# Fitting an antibody to a charged face of ribosomal protein bS6

How does an antibody grip a surface crowded with charges? On this mostly helical face of small ribosomal subunit protein bS6 from Elusimicrobiaceae, lysines and acidic residues mingle with hydrophobic side chains. A binder must compensate the polar groups it pulls away from water.

The target sequence: MRTYESVLIVKPQLSDGEVGEFVTKAKELITKNGGEVISEEKLGRRKFTHEVNHVRDGFYLYLKFKAEPKFVKVFEDALKLNEKVLRSMTMVAVEVKVKPAPVVAK

The starting antibody Fv: VH: QVQLVQSGAEVKKPGASVKVSCKASGYTSNDYNINWVRQAPGQGLEWIGWIDFDSGRTKYNEKFKGRVTMTRDTSISTAYMELSRLRSDDTAVYYCATGPNELSLYFEYWGQGTLVTVSS VL: DIQMTQSPSSLSASVGDRVTITCKASQNIDISLAWFQQKPGKAPKALIYSADNLESGVPSRFSGSGSGTDFTLTISSLQPEDFATYYCQQTSGYSRTFGQGTKLEIK

The two are predicted to dock like this:
């Protein structure tokens, strides 16, 4: 089990109720695969314009959860195939507090 | 509880088209995908494509692109699969299949199947 | 497209036997694999999702394992109702590809 953070951008046309239902379904996908949802946050509608990357306007969502590493692909695949999801990113939550510069010999 | 009920068996001649219906019940919204799968006699399962029931957007197996059209009618919770220019090797049982919601990756719920027979 | 190859294509076994069925993907699909049971004249029934998760109501004698390209369905003690055809399905990406099936027959 590891802790993950996921940021989802969903269609800005979704109502607050529809966003809530979508978050519930995403949480159920996590728990059905043996994960545990730690927190959720609706970050709100945002608009971005940037020369290097065209970041989509959308409703931004945050999920923090514990899951087996093998689940991450299942989660991202489900989100990628869903037309309500414009973009998703799932990353390992960083917990390291000590800053010695360990050298890995390889 | 999600249930899928399909239209009855059909007999068609080569060159004709067939349209199979799949009525969904037990969903609280239009947020689900309907997949279509066929099985020729004595053969395995073959995925044809899927339709997003809310948007009507489709993805087709390349083998069927150009001959298959998937549509839906949200007012009666019914999805349709139409296969044109039928050939004898299109004889199969056609299934619709889905999961509990739009984030499901595999087919938990299946229709009863619709036999389509293509013969001269 | 990702090709799924099952083996054996058929097998005969007796009640109480331990049975294994394998499924091989043409490329890495991590754990994006499901198993289905189909009896004659019936629609397929979901058994296992995400390689090793039992669907609700499926007996514990069924188990799945594997990741990457090689997957196994195991029935630990075969029962009379387990004689059926079994299919694996990959759920990686947009397409859904089934194995050709494994027919499990009573001896």
């Amino acid at each position: 089990m590891r802790t993950y953070e996921s940021v989802l951008i969903v269609k800005p046309q979704l109502s607050d109720g529809e966003v809530g239902e979508f978050v519930t379904k995403a949480k159920e996908l996590i728990t059905k695969n043996g994960g545990e949802v730690i927190s959720e946050e609706k970050l709100g509608r945002r608009k971005f314009t940037h020369e290097v990357n065209h970041v989509r306007d959308g409703f931004y969502l945050y999920l923090k959860f514990k899951a087996e590493p093998k689940f991450v692909k299942v989660f991202e695949d489900a989100l990628k195939l869903n037309e309500k999801v414009l973009r998703s990113m799932t990353m390992v939550a960083v917990e390291v507090k000590v800053k010695p510069a360990p050298v890995v010999a390889k | 509880q999600v249930q899928l009920v399909q239209s009855g068996a059909e007999v068609k001649k080569p060159g004709a088209s067939v349209k199979v219906s799949c009525k969904a019940s037990g969903y609280t919204s239009n947020d689900y995908n309907i997949n279509w799968v066929r099985q020729a006699p004595g053969q395995g399962l073959e995925w044809i494509g899927w339709i997003d029931f809310d948007s009507g957007r489709t993805k087709y197996n390349e083998k069927f692109k150009g001959r298959v059209t998937m549509t839906r009618d949200t007012s009666i919770s019914t999805a349709y699969m139409e296969l044109s220019r039928l050939r004898s090797d299109d004889t199969a049982v056609y299934y619709c299949a889905t999961g509990p919601n739009e984030l499901s990756l595999y087919f938990e719920y299946w229709g009863q199947g619709t036999l389509v027979t293509v013969s001269s | 497209d990702i090709q799924m190859t099952q083996s054996p294509s058929s097998l005969s076994a007796s009640v109480g036997d331990r049975v294994t069925i394998t499924c091989k993907a043409s490329q890495n699909i991590d754990i994006s694999l499901a198993w289905f049971q189909q009896k004659p004249g019936k629609a397929p029934k979901a058994l296992i999702y995400s390689a090793d998760n039992l669907e609700s109501g499926v007996p514990s004698r069924f188990s799945g394992s594997g990741s990457g390209t090689d997957f196994t369905l195991t029935i630990s003690s075969l029962q009379p109702e387990d004689f059926a055809t079994y299919y694996c399905q990959q759920t990686s990406g947009y397409s859904r590809t089934f194995g050709q099936g494994t027919k499990l027959e009573i001896k």

All structures here, and all verdicts on whether binding rises, falls or holds, are computed rather than measured. Each trial modifies the template, the best design so far. Numbering is sequential along each chain; antibody residues are marked VH or VL, and unmarked residues belong to the target.

## Tyrosine in place of VH Leu105, leucine in place of VL Tyr94

VH Leu105 in CDR-H3 rests on the target's Ala78, and VL Tyr94 in CDR-L3 on its Leu81. Do these replacements leave binding unchanged? No, predicted binding drops sharply, with no reliable pose. Tyrosine may be too bulky beside Ala78, though either change could be responsible.

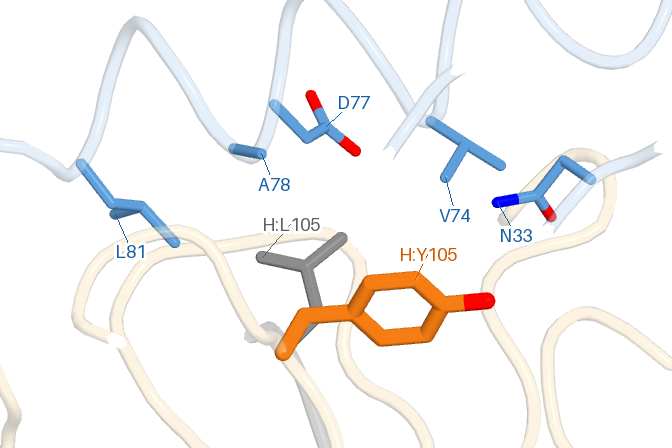
Tyrosine (orange) in place of VH Leu105 (gray), overlaid on the template's pose near target Val74, Ala78 and Leu81 (blue). In every panel, a dashed line is a polar contact in that particular model; the discussion ignores those that don't recur across predictions.

## Asparagine in place of VH Leu105, arginine in place of VL Tyr94

The same partners of Ala78 and Leu81 now become strongly polar. Better, worse or a tie? Far worse, the prediction says, and no convincing complex forms. Polar groups probably make poor company for these hydrophobic residues.

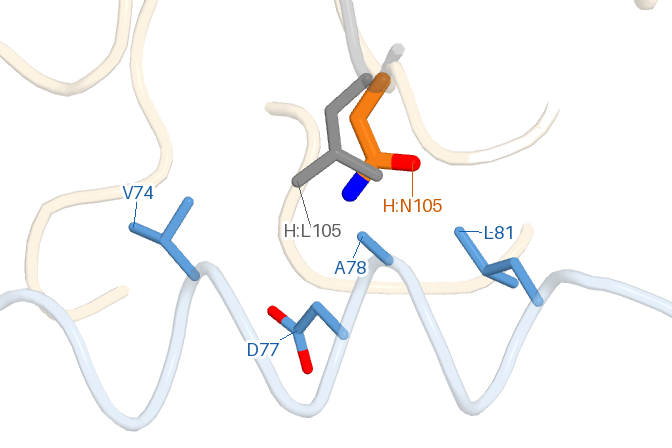
Asparagine in place of VH Leu105, overlaid near Ala78 and Leu81.

## Arginine in place of VH Leu103, isoleucine in place of VH Leu105, glutamate in place of VL Ser32

VH Leu103 nestles against Phe22, Lys25, Ala26 and Asn82, VH Leu105 meets Ala78, and VL Ser32 grazes Asp77. Would binding be weaker or stronger? Much weaker, by prediction. The pose is uncertain, but arginine near Lys25 and glutamate near Asp77 could both be repelled.

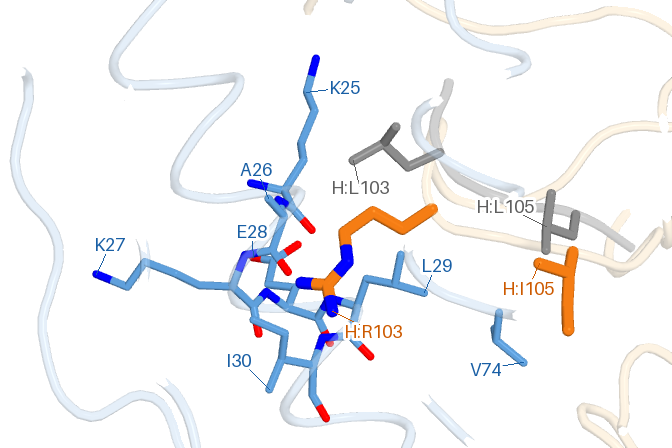
Arginine and isoleucine in place of VH Leu103 and VH Leu105, overlaid near Lys25, Ala26 and Val74.

## Histidine in place of VH Ser55, methionine in place of VH Glu102, isoleucine in place of VL Glu55

VH Ser55 hydrogen-bonds to Glu83, VH Glu102 forms salt bridges with Lys25 and Lys84, and VL Glu55 pairs with Lys32. Does this set favor or disfavor binding? It strongly disfavors modelled binding, leaving no dependable pose. Removing two acids that face lysines is a plausible cause.

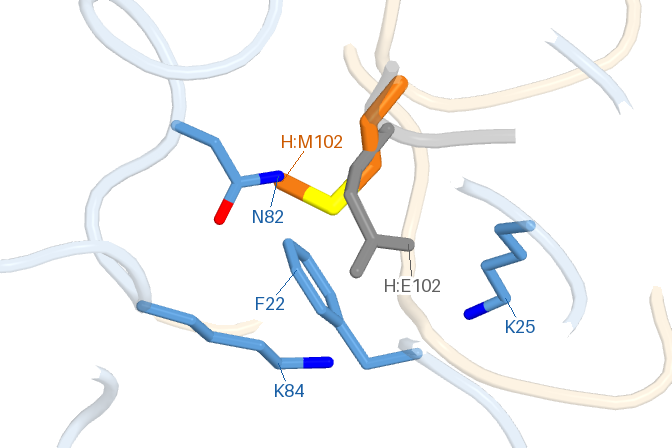
Methionine in place of VH Glu102, overlaid near Lys25 and Lys84.

## Leucine in place of VH Glu108, serine in place of VL Gly93

VH Glu108 in CDR-H3 pairs with Lys32, while VL Gly93 in CDR-L3 brushes Leu81. Keep or toss? Keep: predicted binding improves, and this becomes the template.

The leucine makes no lasting contact and the serine still only brushes Leu81, but neighboring VL Ser92 gains hydrogen bonds to Lys73 and Asp77. Replacing a flexible glycine may steady that loop, although neither replacement is tested alone.

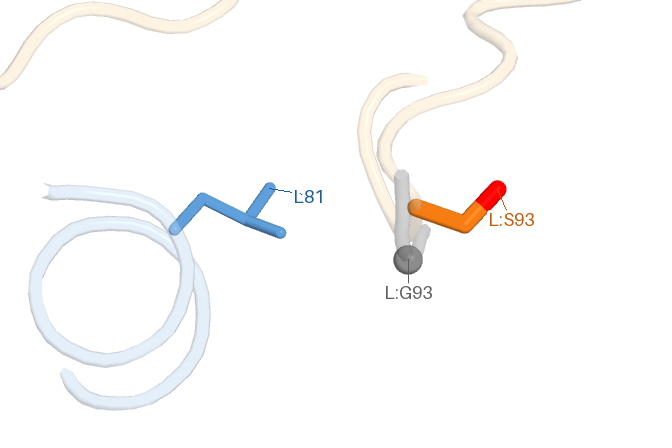
Serine in place of VL Gly93, beside Leu81.

## Aspartate in place of VH Glu102, valine in place of VH Leu103

Both CDR-H3 residues lie against Phe22 and Lys25, and the glutamate bridges Lys25 and Lys84. Does shortening them leave binding unchanged? No, computed binding falls steeply, with no trustworthy pose. Charge and hydrophobicity are preserved, so reach and shape probably matter.

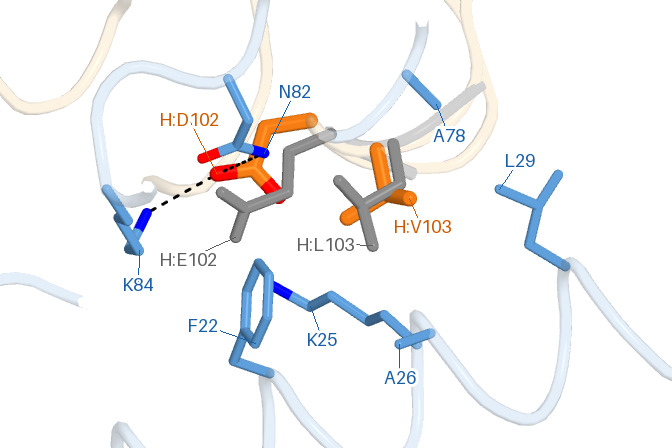
Aspartate and valine in place of VH Glu102 and VH Leu103, near Phe22, Lys25 and Lys84.

## Arginine in place of VH Tyr106, phenylalanine in place of VL Asn53

VH Tyr106 hydrogen-bonds to Lys32, and VL Asn53 in CDR-L2 skims Lys32 and Asn33. Is this variant better, worse or tied? Far worse in the prediction, which cannot place it reliably. Arginine may repel the lysine that tyrosine engages.

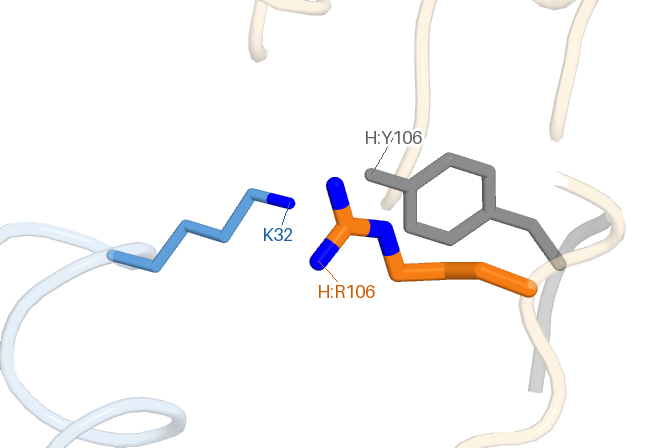
Arginine in place of VH Tyr106, overlaid beside Lys32.

## Methionine in place of VH Leu105, proline in place of VL Arg96

In this template VH Leu105 touches Asp77, Ala78 and Leu81, while VL Arg96 scarcely reaches Leu81. Weaker or stronger? Much weaker binding is expected, and the pose is unresolved. Proline might distort CDR-L3, or flexible methionine might fit less snugly.

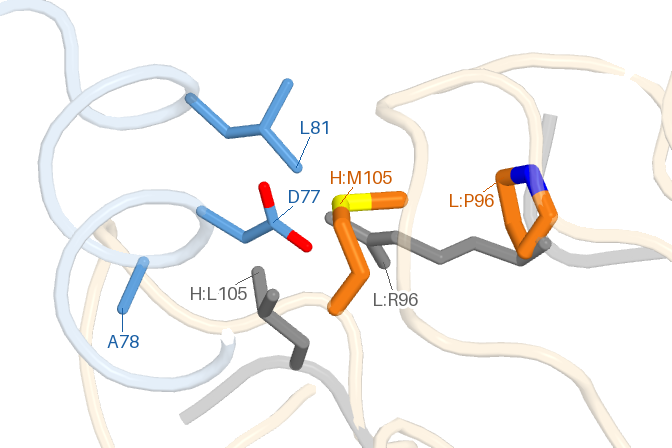
Methionine and proline in place of VH Leu105 and VL Arg96, overlaid near Asp77, Ala78 and Leu81.

## Glutamate in place of VH Asp31, phenylalanine in place of VL Tyr49

VH Asp31 in CDR-H1 bridges Lys25 and Lys84, close to Glu21. Framework residue VL Tyr49 leans on Lys32 and hydrogen-bonds to its backbone. Is binding favored or disfavored? Heavily disfavored, as modelled.

The glutamate keeps both salt bridges but approaches Glu18 as well as Glu21, and VH Glu102 loses its packing against Lys25. Phenylalanine still leans on Lys32 but lacks the bonding hydroxyl. Added repulsion and the lost contacts could all contribute.

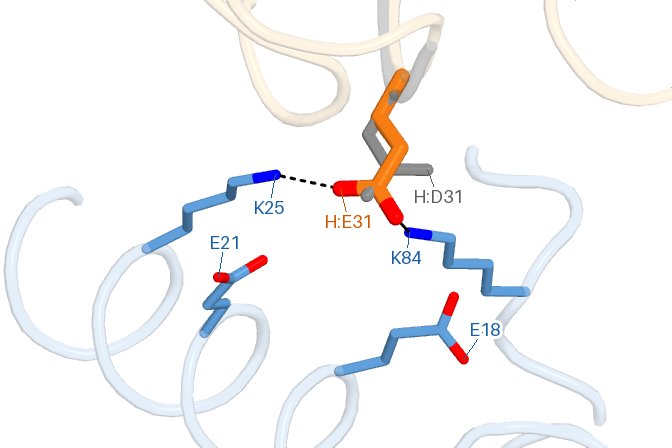
Glutamate in place of VH Asp31, among Glu18, Glu21, Lys25 and Lys84.

## Arginine in place of VH Trp50, histidine in place of VL Glu55, phenylalanine in place of VL Tyr94

VH Trp50 grazes Leu81 and Glu83, VL Glu55 now only skims Lys32, and VL Tyr94 rests on Leu81. Keep or toss? Toss: predicted binding is far worse. With no credible pose, contacts cannot explain why, though the tryptophan may support the antibody's own structure.

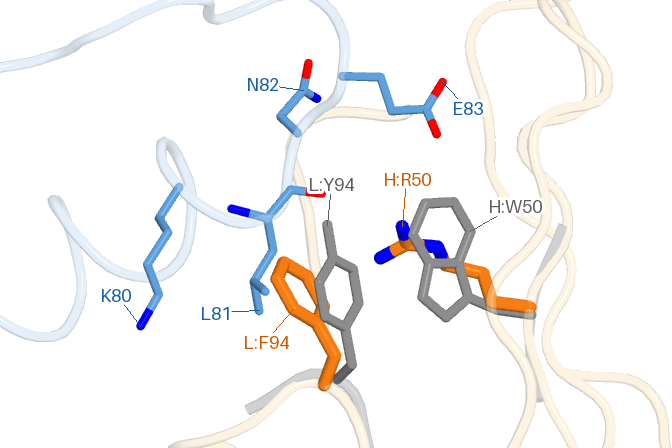
Arginine and phenylalanine in place of VH Trp50 and VL Tyr94, overlaid near Leu81 and Glu83.

## Glycine in place of VH Asp31, valine in place of VH Arg57, tryptophan in place of VL Ser93

VH Asp31 pairs with Lys25 and Lys84, VH Arg57 in CDR-H2 pairs with Glu83, and VL Ser93 brushes Leu81. Is binding unchanged? No, it is predicted to plunge, and no clear pose emerges. Lost salt bridges or tryptophan's bulk could account for that.

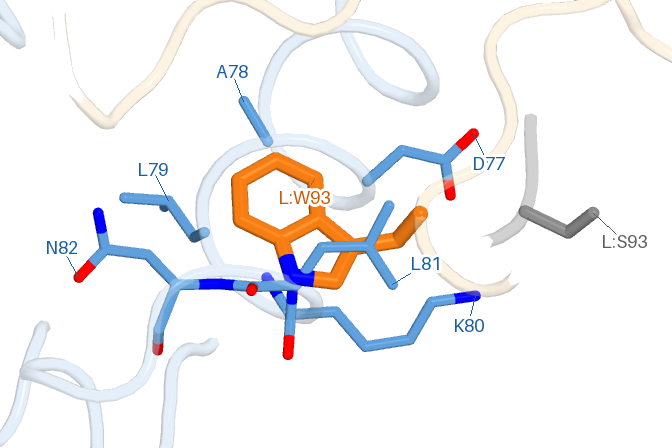
Tryptophan in place of VL Ser93, overlaid near Asp77, Lys80 and Leu81.

## Tryptophan in place of both VH Glu102 and VL Tyr94

VH Glu102 engages Lys25, Lys84 and Asn82, while VL Tyr94 covers Leu81. Better, worse or a tie? Far worse computationally, without a settled pose. Tryptophan cannot reproduce the glutamate's salt bridges and may crowd either position.

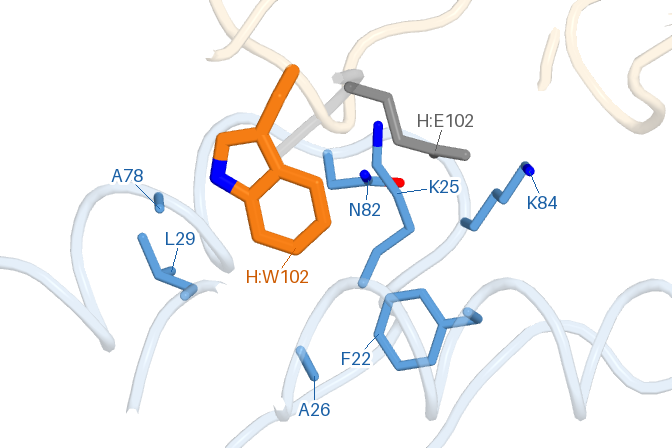
Tryptophan in place of VH Glu102, near Phe22, Lys25, Asn82 and Lys84.

## Aspartate in place of VH Ser29, glycine in place of VL Asp30, leucine in place of VL Asn53

VH Ser29 in CDR-H1 has no stable target contact, VL Asp30 in CDR-L1 lies against Lys73, and VL Asn53 skims Lys32 and Asn33. Would this bind more weakly or more strongly? More strongly, by prediction, so all three enter the template.

The new aspartate forms a salt bridge with Lys25 despite nearby Glu21, the leucine settles against Asn33, and the glycine hardly reaches Lys73. The added contacts plausibly outweigh the diminished one, but their shares are unknown.

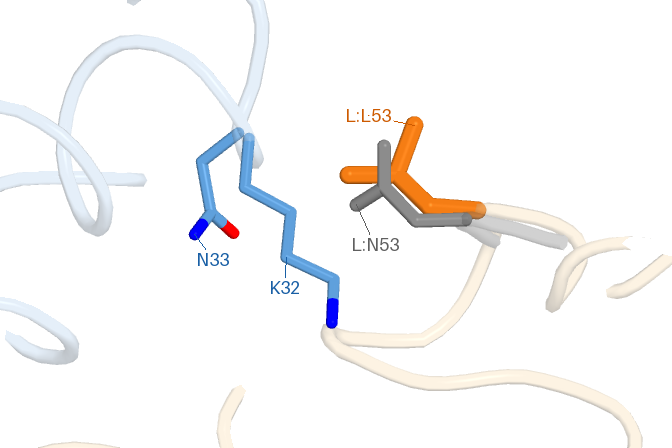
Leucine in place of VL Asn53, beside Lys32 and Asn33.

## Phenylalanine in place of VH Tyr106, leucine in place of VL Ile31, aspartate in place of VL Ser93

VH Tyr106 hydrogen-bonds to Lys32, VL Ile31 sits against Lys70 and Val74, and VL Ser93 brushes Leu81. Does this trio favor binding? No, it greatly disfavors predicted binding, and the pose becomes doubtful. The missing tyrosine hydroxyl, altered branching or added charge could each be costly.

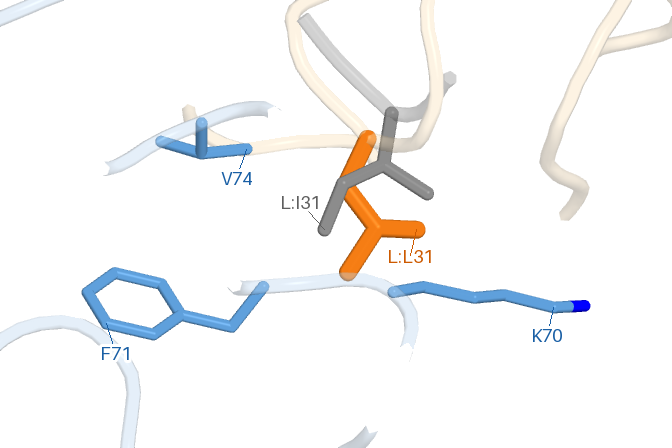
Leucine in place of VL Ile31, near Lys70, Phe71 and Val74.

## Asparagine in place of VL Ser32, aspartate in place of VL Ser93

VL Ser32 in CDR-L1 now hydrogen-bonds to Asp77, while VL Ser93 lightly touches Leu81. Keep or toss? Toss: modelled binding worsens greatly, with no reliable complex. The aspartate recurs from the previous trial, suggesting that an acid may be unwelcome there, though it is not isolated.

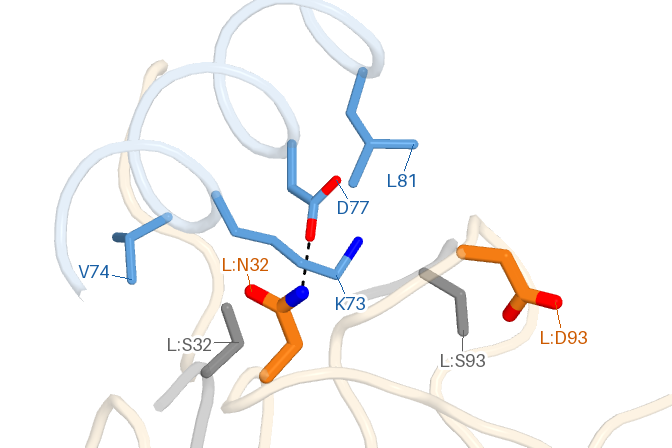
Asparagine and aspartate in place of VL Ser32 and VL Ser93, near Asp77 and Leu81.

## Asparagine in place of both VL Ser32 and VL Leu53

VL Ser32 bonds to Asp77, and VL Leu53 rests against Asn33. Does binding stay the same? No, computed binding falls a long way, and the pose is uncertain. Giving up the leucine's packing may contribute.

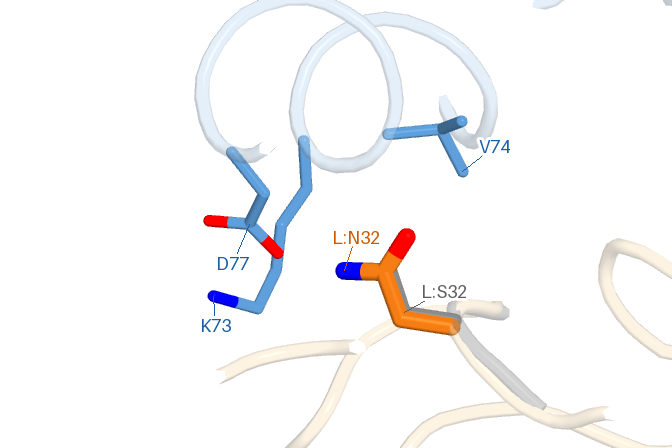
Asparagine in place of VL Ser32, overlaid near Lys73, Val74 and Asp77.

## Asparagine in place of VL Ser32, serine in place of VL Asp52

VL Ser32 bonds to Asp77, and VL Asp52 in CDR-L2 forms a salt bridge with Lys70. Better, worse or a tie? Better, says the prediction, and both replacements are carried forward.

The asparagine keeps the Asp77 bond and adds packing against Val74. The serine has no steady contact, but framework VL Ser67 now meets Lys70, while VH Leu105 loses touch with Leu81. The new packing may help. Yet the same asparagine appears in two much poorer variants, so its value seems to depend on its companions.

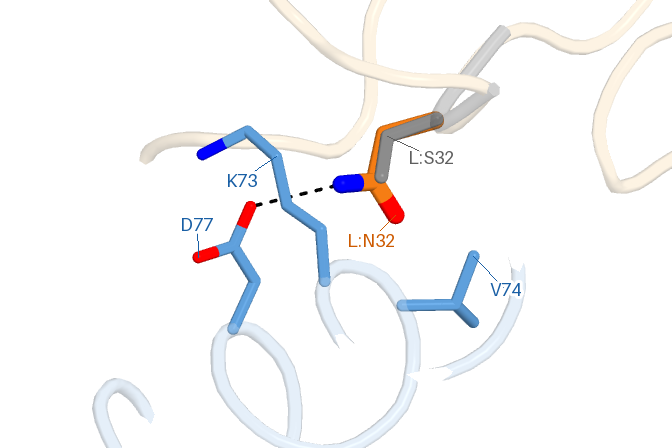
Asparagine in place of VL Ser32, near Lys73, Val74 and Asp77.

## The resulting design

The last trial gives the best design, predicted to bind far better than the start. It carries VH Asp29, VH Leu108, VL Gly30, VL Asn32, VL Ser52, VL Leu53 and VL Ser93.

Its sequence: VH: QVQLVQSGAEVKKPGASVKVSCKASGYTDNDYNINWVRQAPGQGLEWIGWIDFDSGRTKYNEKFKGRVTMTRDTSISTAYMELSRLRSDDTAVYYCATGPNELSLYFLYWGQGTLVTVSS VL: DIQMTQSPSSLSASVGDRVTITCKASQNIGINLAWFQQKPGKAPKALIYSASLLESGVPSRFSGSGSGTDFTLTISSLQPEDFATYYCQQTSSYSRTFGQGTKLEIK

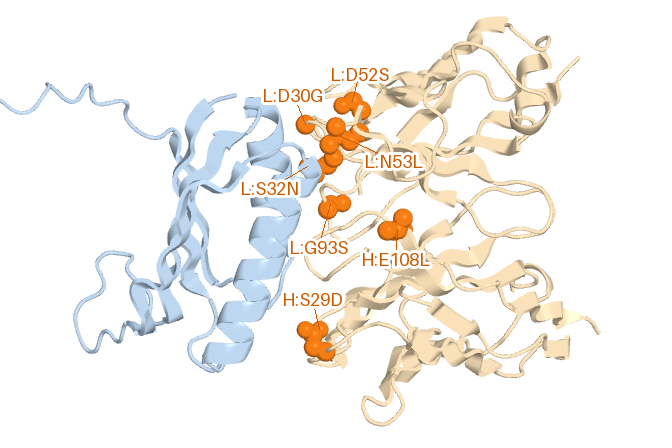
The final complex, with the target pale blue, the antibody pale orange and the changed side chains as orange spheres.

## What this target wants

The predictions favor acids facing the target's lysines: VH Asp31 and VH Glu102 at Lys25 and Lys84, VH Asp29 at Lys25, and VL Glu55 at Lys32. VH Arg57 supplies the opposite charge for Glu83.

They also favor closely fitted hydrophobic side chains, with VH Leu103 against Phe22 and Ala26, VH Leu105 on Ala78, VL Ile31 on Val74, VL Leu53 on Asn33 and VL Tyr94 on Leu81. Hydrogen bonds complete the grip, from the hydroxyls of VH Tyr106 and VL Tyr49 to Lys32, and from VL Asn32 and VL Ser92 to Asp77.

Because replacements always come in groups, the cautions are tentative. The predictions argue against resizing the central CDR-H3 residues or changing their charge, removing those tyrosine hydroxyls, or putting aspartate or tryptophan in place of VL Ser93. Not every salt bridge needs saving, however: those of VH Glu108 and VL Asp52 both disappear in designs predicted to bind better.